# Designing a nanobody against the UPF0102 protein DCR23_03195

The target is the UPF0102 protein DCR23_03195 from Clostridia.

Target sequence: MDKAYIGAYGEFLTGRYLRDNGCEILDANYRCRLGEVDIIAADSKYIAFVEVKTRKKDSLIKASDAVDYNKRKRIIATAQFYLSKNPSSLQPRFDVAEVYLDGYRADKFNYIKNAYTAENF

Starting nanobody, numbered sequentially along the chain: EVQLVESGGGLVQPGGSLRLSCAASGRTSRIYSMGWFRQAPGKGRELVASIYLRDGKTYYPDSVEGRFTISRDNAKRMVYLQMNSLRAEDTAVYYCAAALLPIFDDAVDYWGQGTQVTVSS

This is the structural model for those sequences.
């Protein structure tokens, strides 16, 4: 699989997971000057701002270990901007999808709800 | 909502070329990907090309063997499918599709009504 497709395929798989688990996809690849969010999804209680981390199955770097403080700040700022333009009564949540690919197949998929909070910034 | 209108279908000889167009209208700001599917009589709907509207990255399944090229004009909200070296087995109804996420299968959010392509001597 081409490097260009690895990330897109991870996002595709994450979207499938979210829809299979009762979420509506509200937006994807949302960008502003403050940063970007890979997927924005909602269920009856939460609006989730999802970071999709896609790795080869043999990677020594865990997907969750790659969301550093600065990236969290940019995602939170982007989410705040999104909510200022798209008001919602749902509780914001920041999630991480860890996707490990073996060629054209998902080797492992972990979805981590509430992986970090805005309160820590 | 989003409306997709295809055009450019018709009758063409084997070895010939045809260019399909898809115009998107309505609430298009959240459309991340567009693509073309085809459906021959008695068969399922098959992806032939997709494109990410933001950066122009493309995806082609092996079935079209490099004969088809998808392109975009974001200013006009248009996506095109250039089909070259057409064969009788390319005869199908071709559907424009749009989605909030990358397109790798028929899990898309919006469909056009289709345009007939017939390849015949």
């Amino acid at each position: 699989m081409d490097k260009a497709y690895i990330g897109a395929y991870g996002e595709f798989l994450t979207g499938r997971y979210l829809r299979d688990n009762g979420c509506e996809i509200l937006d994807a690849n949302y960008r502003c000057r403050l940063g970007e969010v890979d997927i924005i999804a909602a269920d009856s209680k939460y609006i989730a701002f999802v970071e999709v981390k896609t790795r080869k199955k043999d990677s020594l770097i865990k997907a969750s270990d790659a969301v550093d403080y600065n990236k969290r700040k940019r995602i939170i700022a982007t989410a705040q901007f999104y909510l200022s333009k798209n008001p919602s009564s749902l509780q914001p949540r920041f999630d991480v999808a860890e996707v490990y690919l073996d060629g054209y197949r998902a080797d492992k998929f972990n979805y981590i709800k509430n992986a970090y909070t805005a309160e820590n910034f | 909502e989003v409306q997709l209108v295809e055009s450019g279908g018709g009758l063409v000889q084997p070895g010939g070329s045809l260019r399909l167009s898809c115009a998107a209208s309505g609430r298009t700001s959240r459309i991340y990907s567009m693509g073309w599917f085809r459906q021959a009589p008695g068969k399922g709907r098959e992806l032939v090309a997709s494109i990410y509207l933001r950066d122009g990255k493309t995806y082609y399944p092996d079935s079209v063997e490099g004969r088809f090229t998808i392109s975009r004009d974001n200013a006009k909200r248009m996506v095109y499918l250039q089909m070259n070296s057409l064969r009788a087995e390319d005869t199908a109804v071709y559907y424009c599709a749009a989605a909030l996420l990358p397109i790798f299968d028929d899990a898309v959010d919006y469909w056009g009504q289709g345009t007939q392509v017939t390849v015949s001597s």

Every structure and every effect on binding described here comes from computation, not from experiment.

## R54G, Y59R and L101F

We begin with R54G and Y59R in CDR2 and L101F in CDR3, a combination predicted to destabilize the complex greatly. In the starting design, R54 lies against target N29 and R31, Y59 against target Y5, and L101 among target G15, I25 and I39. The variant has no reliable pose, so we cannot single out a cause. The starting design remains the current lead.

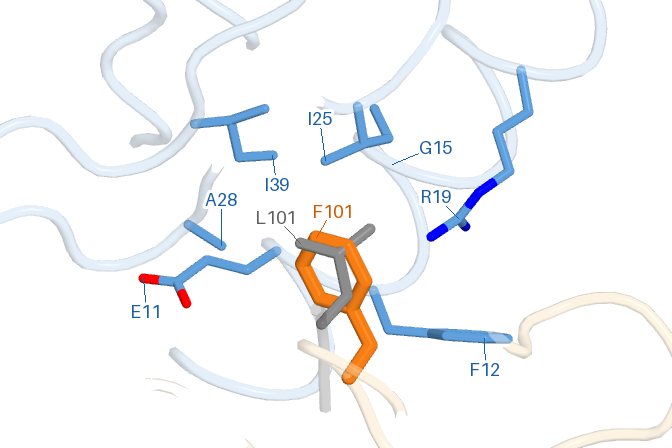
L101F is shown near target G15, I25 and I39, with the old side chain gray, the new one orange and target residues blue. These views use one predicted model apiece and draw its polar contacts as dashes; a bond that most other predictions lack is treated as absent in the text.

## Y59E

On its own, Y59E is predicted to bind worse. The tyrosine rests against target Y5, whereas glutamate only grazes it. Binder T58 also loses its backbone hydrogen bond to that residue, although binder K57 gains a salt bridge with target D2. A charged side chain is probably a poor substitute for ring packing here, and we drop it.

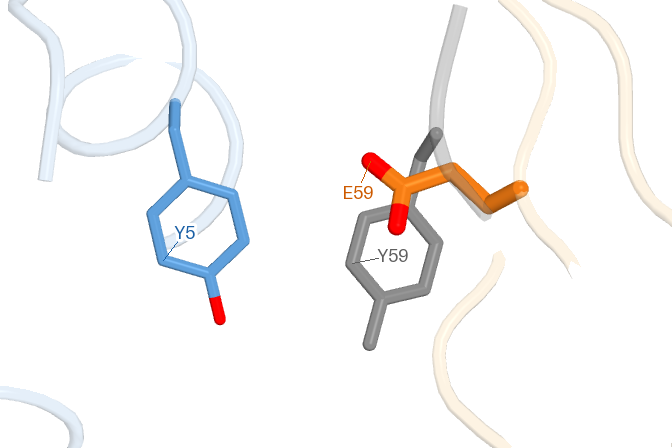
Y59E is shown beside target Y5.

## L53I, D55N and A99G

The calculation strongly disfavors L53I and D55N in CDR2 combined with A99G in CDR3. None of the original residues holds a steady target contact, and the variant cannot be placed with confidence, so contacts do not explain the result. Loop shape may be involved. The current lead stays.

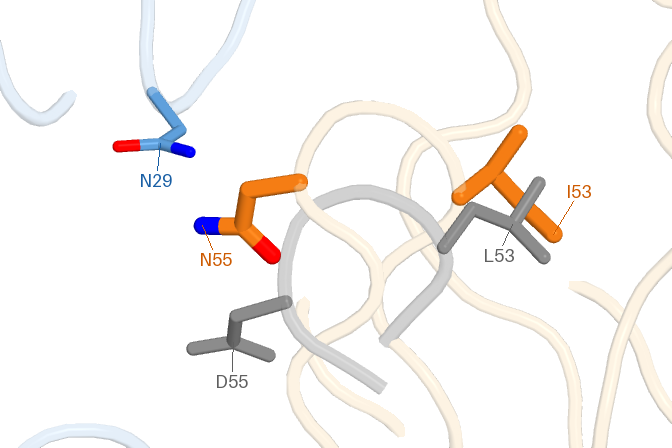
D55N and L53I are shown with target N29.

## Y32F, T58K and F104I

Together, Y32F in CDR1, T58K in CDR2 and F104I in CDR3 are predicted to bind far worse. Before substitution, Y32 touches target N29, T58 makes its backbone hydrogen bond to target Y5, and F104 nestles against target Y5, A8, Y9 and F12. No dependable pose tells us which change matters, and none is kept.

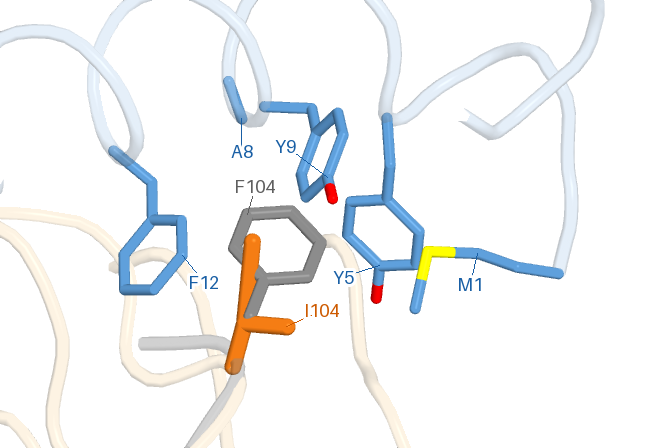
F104I is shown with target Y5, A8, Y9 and F12.

## Y59G, L101G and F104L

A large destabilization is predicted for Y59G, L101G and F104L. The glycines remove side chains that meet target Y5 and the patch around target I25, while leucine replaces the ring against target Y9 and F12. Lost hydrophobic packing is a plausible cause, though the variant's placement is uncertain. We set it aside.

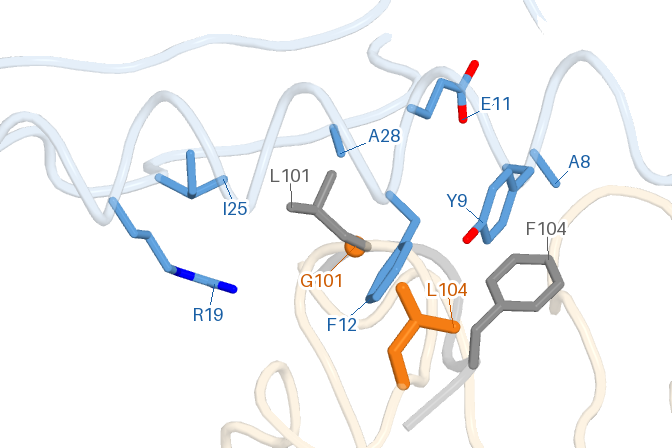
F104L and L101G, laid onto the earlier design's pose, are shown with target A8, Y9, F12 and I25.

## Y52W, L101Y and D109E

Next come Y52W in CDR2 with L101Y and D109E in CDR3, and the calculation disfavors them heavily. All enlarge an interface residue: Y52 sits on target A8, L101 reaches target I25 and I39, and D109 forms a salt bridge with target R19. Crowding is possible, but there is no trustworthy pose to check. We keep the starting design.

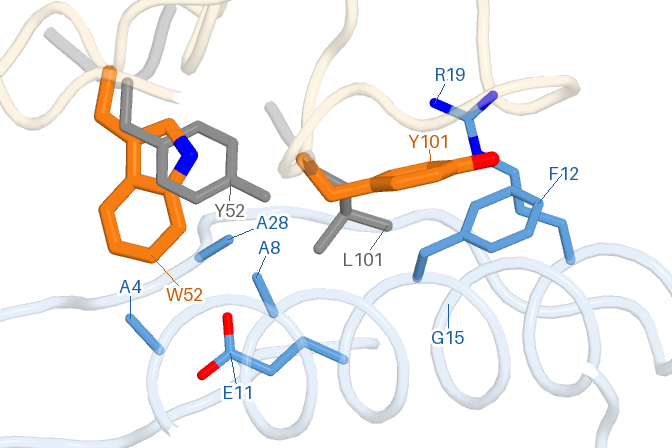
L101Y and Y52W are shown with target A8, F12, G15 and R19.

## Y32N and K57N

Y32N in CDR1 and K57N in CDR2 are predicted to stabilize the complex. Where Y32 leans on target N29, asparagine hydrogen-bonds to the backbone of target A28. Where K57 only brushes target A4, asparagine settles against target Y5.

Elsewhere, binder Y52 gains hydrogen bonds to target E11 and N29, binder D106 meets target F12, and binder T58 loses its backbone bond. The small amides may permit a closer fit, though we cannot divide the credit. Both enter the current lead.

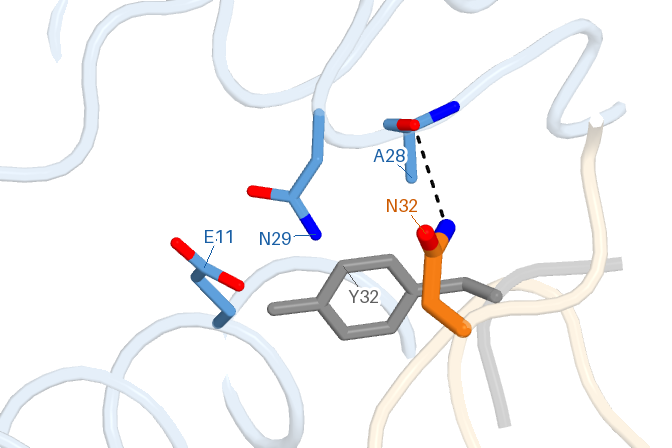
Y32N is shown with target E11, A28 and N29.

## F104V and D105W

In CDR3, F104V with D105W is predicted to bind much worse. Valine is far smaller than the ring spanning target Y5, A8, Y9 and F12. Tryptophan lacks the charge that lets D105, beside target F12, pair with target R16. Either could matter, since no convincing pose emerges, and neither is retained.

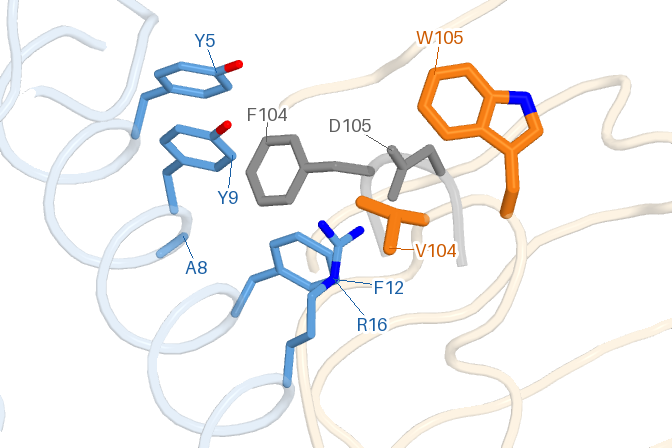
F104V and D105W are shown with target Y5, Y9, F12 and R16.

## L100D

The single CDR3 substitution L100D is strongly disfavored by the calculation. Leucine lies against target I25 and D27. The aspartate variant has no reliable pose, but we can infer a mismatch: it would put a negative charge beside a hydrophobic residue and another carboxylate. Leucine stays.

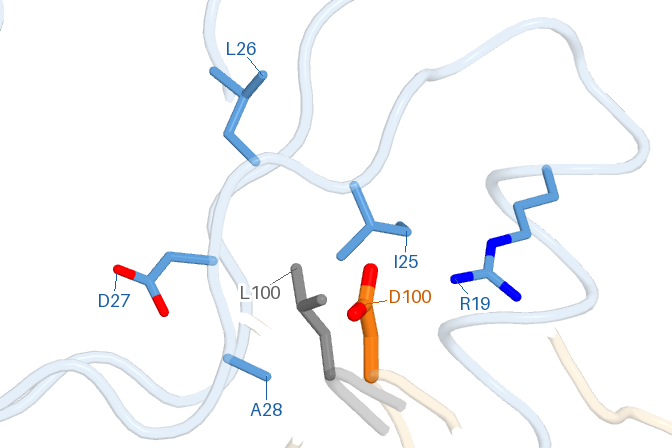
L100D is shown near target I25 and D27.

## N57W and L101Y

Pairing N57W with L101Y is predicted to destabilize the complex. Tryptophan keeps the contact with target Y5, adds target A4 and hydrogen-bonds to target D2. Tyrosine, however, leaves leucine's partners, target I25, A28 and I39. It lies instead along target F12, G15 and R19, hydrogen-bonding to the arginine.

Binder D106 and A107 both lose target F12, and D106 loses a salt bridge with target R16. Vacating the hydrophobic patch may outweigh the new bonds, but this trial does not separate the substitutions. The current lead is unchanged.

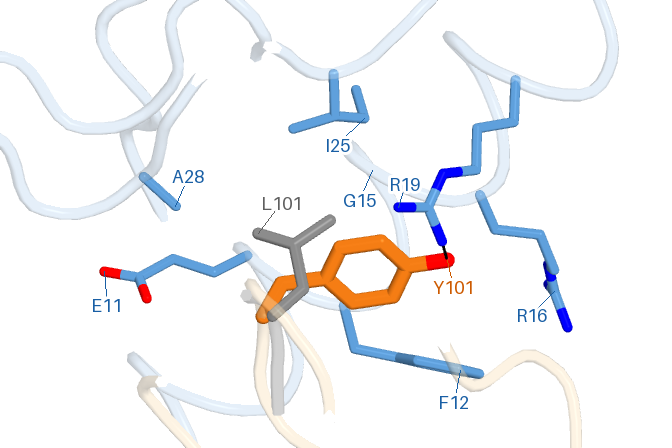
L101Y is shown with target F12, G15, R19, I25 and A28.

## R54K and L101H

The prediction for R54K with L101H is far worse binding. R54 hydrogen-bonds to target N29 despite the like charge of target R31 nearby, and lysine retains that charge. Histidine brings polarity to a position facing target I25 and I39, which may suit it poorly. With the pose unresolved, this remains conjecture, and we keep neither.

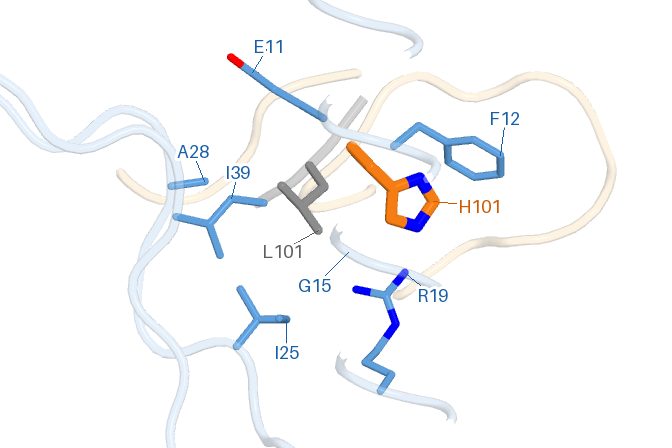
L101H is shown with target G15, I25, A28 and I39.

## Y59F

Y59F leaves predicted binding essentially unchanged. Phenylalanine still rests on target Y5, although contact with target Y104 disappears, as does the hydrogen bond from binder Y52 to target N29. Set beside Y59E, this suggests that the ring matters more than its hydroxyl. The current lead keeps tyrosine.

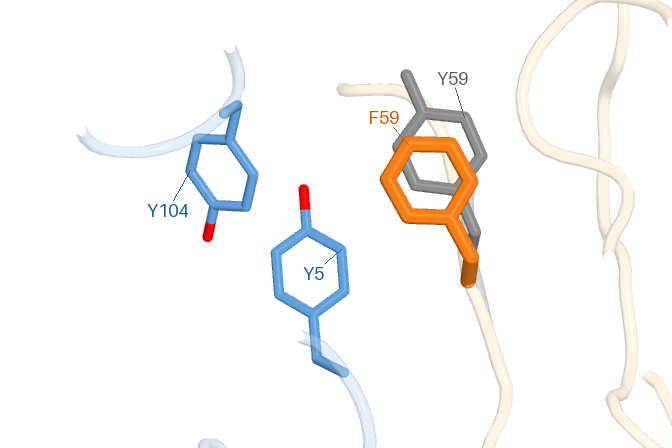
Y59F is shown with target Y5 and Y104.

## N57I

N57I is predicted to stabilize the complex greatly. Asparagine touches target Y5, while isoleucine covers both target A4 and Y5, so a branched hydrophobic side chain appears to suit this helix surface. Meanwhile, binder L101 loses target G15, and binder D106 loses target F12 and its salt bridge with target R16. The contacts alone therefore hardly explain the size of the gain. I57 joins the current lead.

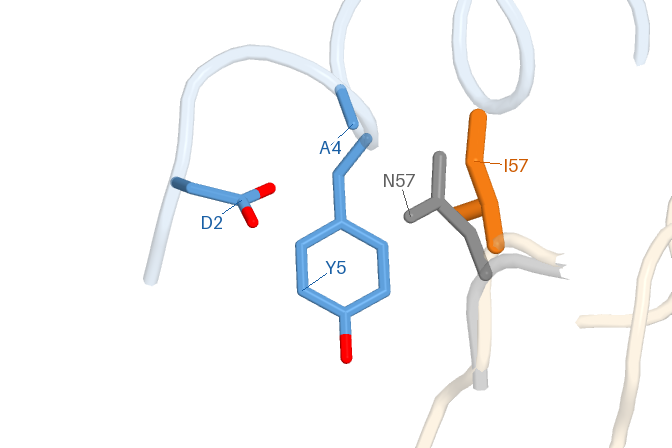
N57I is shown with target D2, A4 and Y5.

## Y52L, Y59F and A107R

The calculation favors Y52L and Y59F in CDR2 together with A107R in CDR3. L52 gives up tyrosine's hydrogen bond to target E11 and scarcely reaches target A8. F59 lies against target Y5 and A8, where Y59 by now only skims the former. R107 replaces an alanine that barely reaches target R19, and it forms a salt bridge with target D20 while lying along target R16, despite their like charges.

Binder R54 gains a hydrogen bond to the backbone of target N29, and binder I57 loses target Y5. The salt bridge and closer ring packing may both help, but neither is isolated here. All three substitutions pass into the current lead.

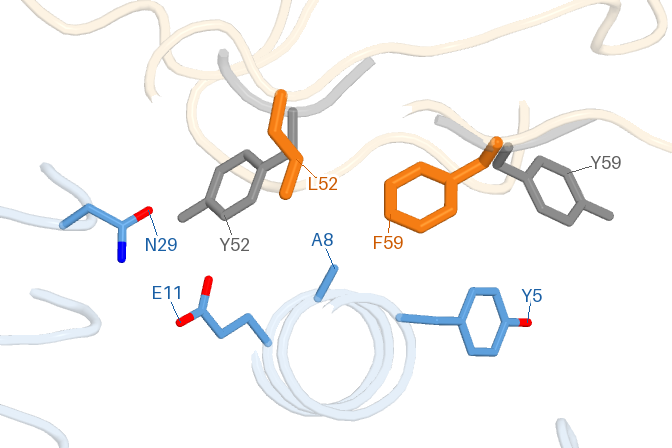
Y59F and Y52L are shown with target Y5, A8 and E11.

## N32V and F104I

With N32V and F104I, the nanobody is predicted to bind far worse. Valine's side chain cannot make asparagine's hydrogen bond to the backbone of target A28, and only grazes that region. Isoleucine keeps target Y9 and F12 but loses target Y5 and A8. Binder R54 also loses its bond to target N29, and binder L101 trades target A28 for G15. Both loops seem less well anchored, and we keep the current lead.

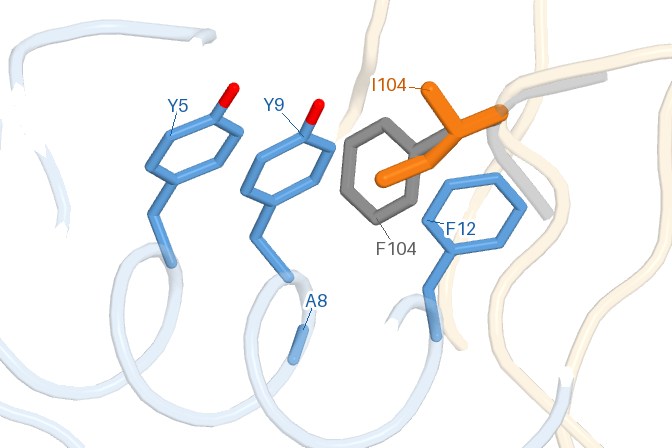
F104I is shown with target Y5, A8, Y9 and F12.

## R54K and L100F

R54K with L100F is disfavored by the calculation. Lysine loses arginine's hydrogen bond to the backbone of target N29 and its packing against target R31, yet remains near that positive charge. Phenylalanine retains target I25 but loses target D27. Either loss could contribute, and neither substitution is adopted.

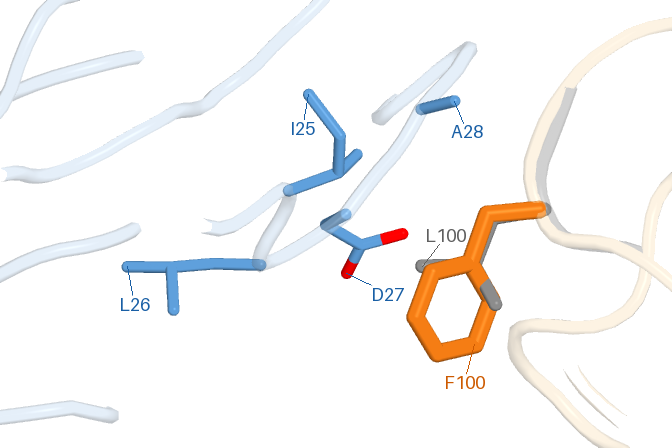
L100F is shown with target I25 and D27.

## F104I

Alone, F104I is predicted to destabilize the complex. Isoleucine again holds target Y9 and F12 without reaching target Y5 and A8, suggesting that the broad ring is needed to span this helix face. The penalty is smaller than with N32V alongside, which implies that N32 contributes too. Phenylalanine stays.

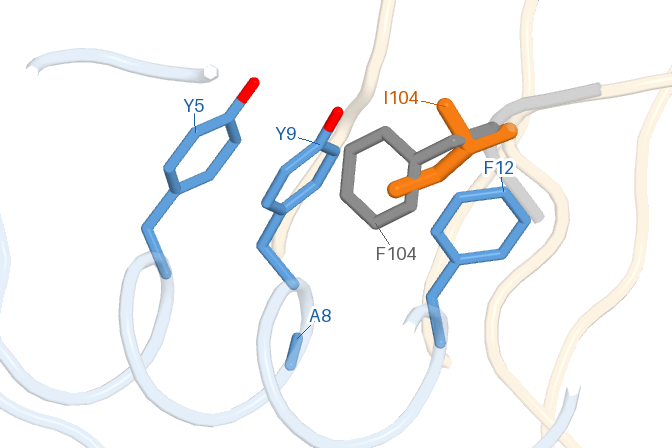
F104I is shown against target Y5, A8, Y9 and F12.

## What this target wants from a binder

The best design overall carries Y32N, Y52L, K57I, Y59F and A107R. It has a confidently modelled interface and is predicted to bind far better than the start.

Final sequence: EVQLVESGGGLVQPGGSLRLSCAASGRTSRINSMGWFRQAPGKGRELVASILLRDGITFYPDSVEGRFTISRDNAKRMVYLQMNSLRAEDTAVYYCAAALLPIFDDRVDYWGQGTQVTVSS

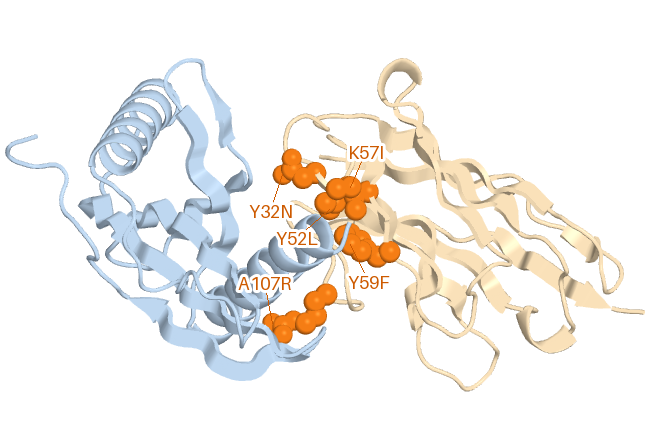
The final complex is shown with the target pale blue, the binder pale orange and the side chains that differ from the start as orange spheres.

Along the target helix bearing A4, Y5, A8, Y9 and F12, the predictions favor hydrophobic coverage: isoleucine at binder position 57 and aromatic rings at 59 and 104, with binder P102 alongside. Against the target's I25 region, they favor keeping the leucines at binder positions 100 and 101.

The favored design also offers polar partners to the target backbone, with binder R30, N32 and R54 bonding to target L26, A28 and N29, respectively. Binder R107 and D109 complement the charges of target D20 and R19, although neither is tested alone.

The predictions argue against acidic residues at binder positions 59 and 100, a smaller aliphatic side chain at 104, and valine at 32. Variants with a ring or glycine at 101, or lysine at 54, are also disfavored, but these substitutions always come with others, so their individual costs remain uncertain.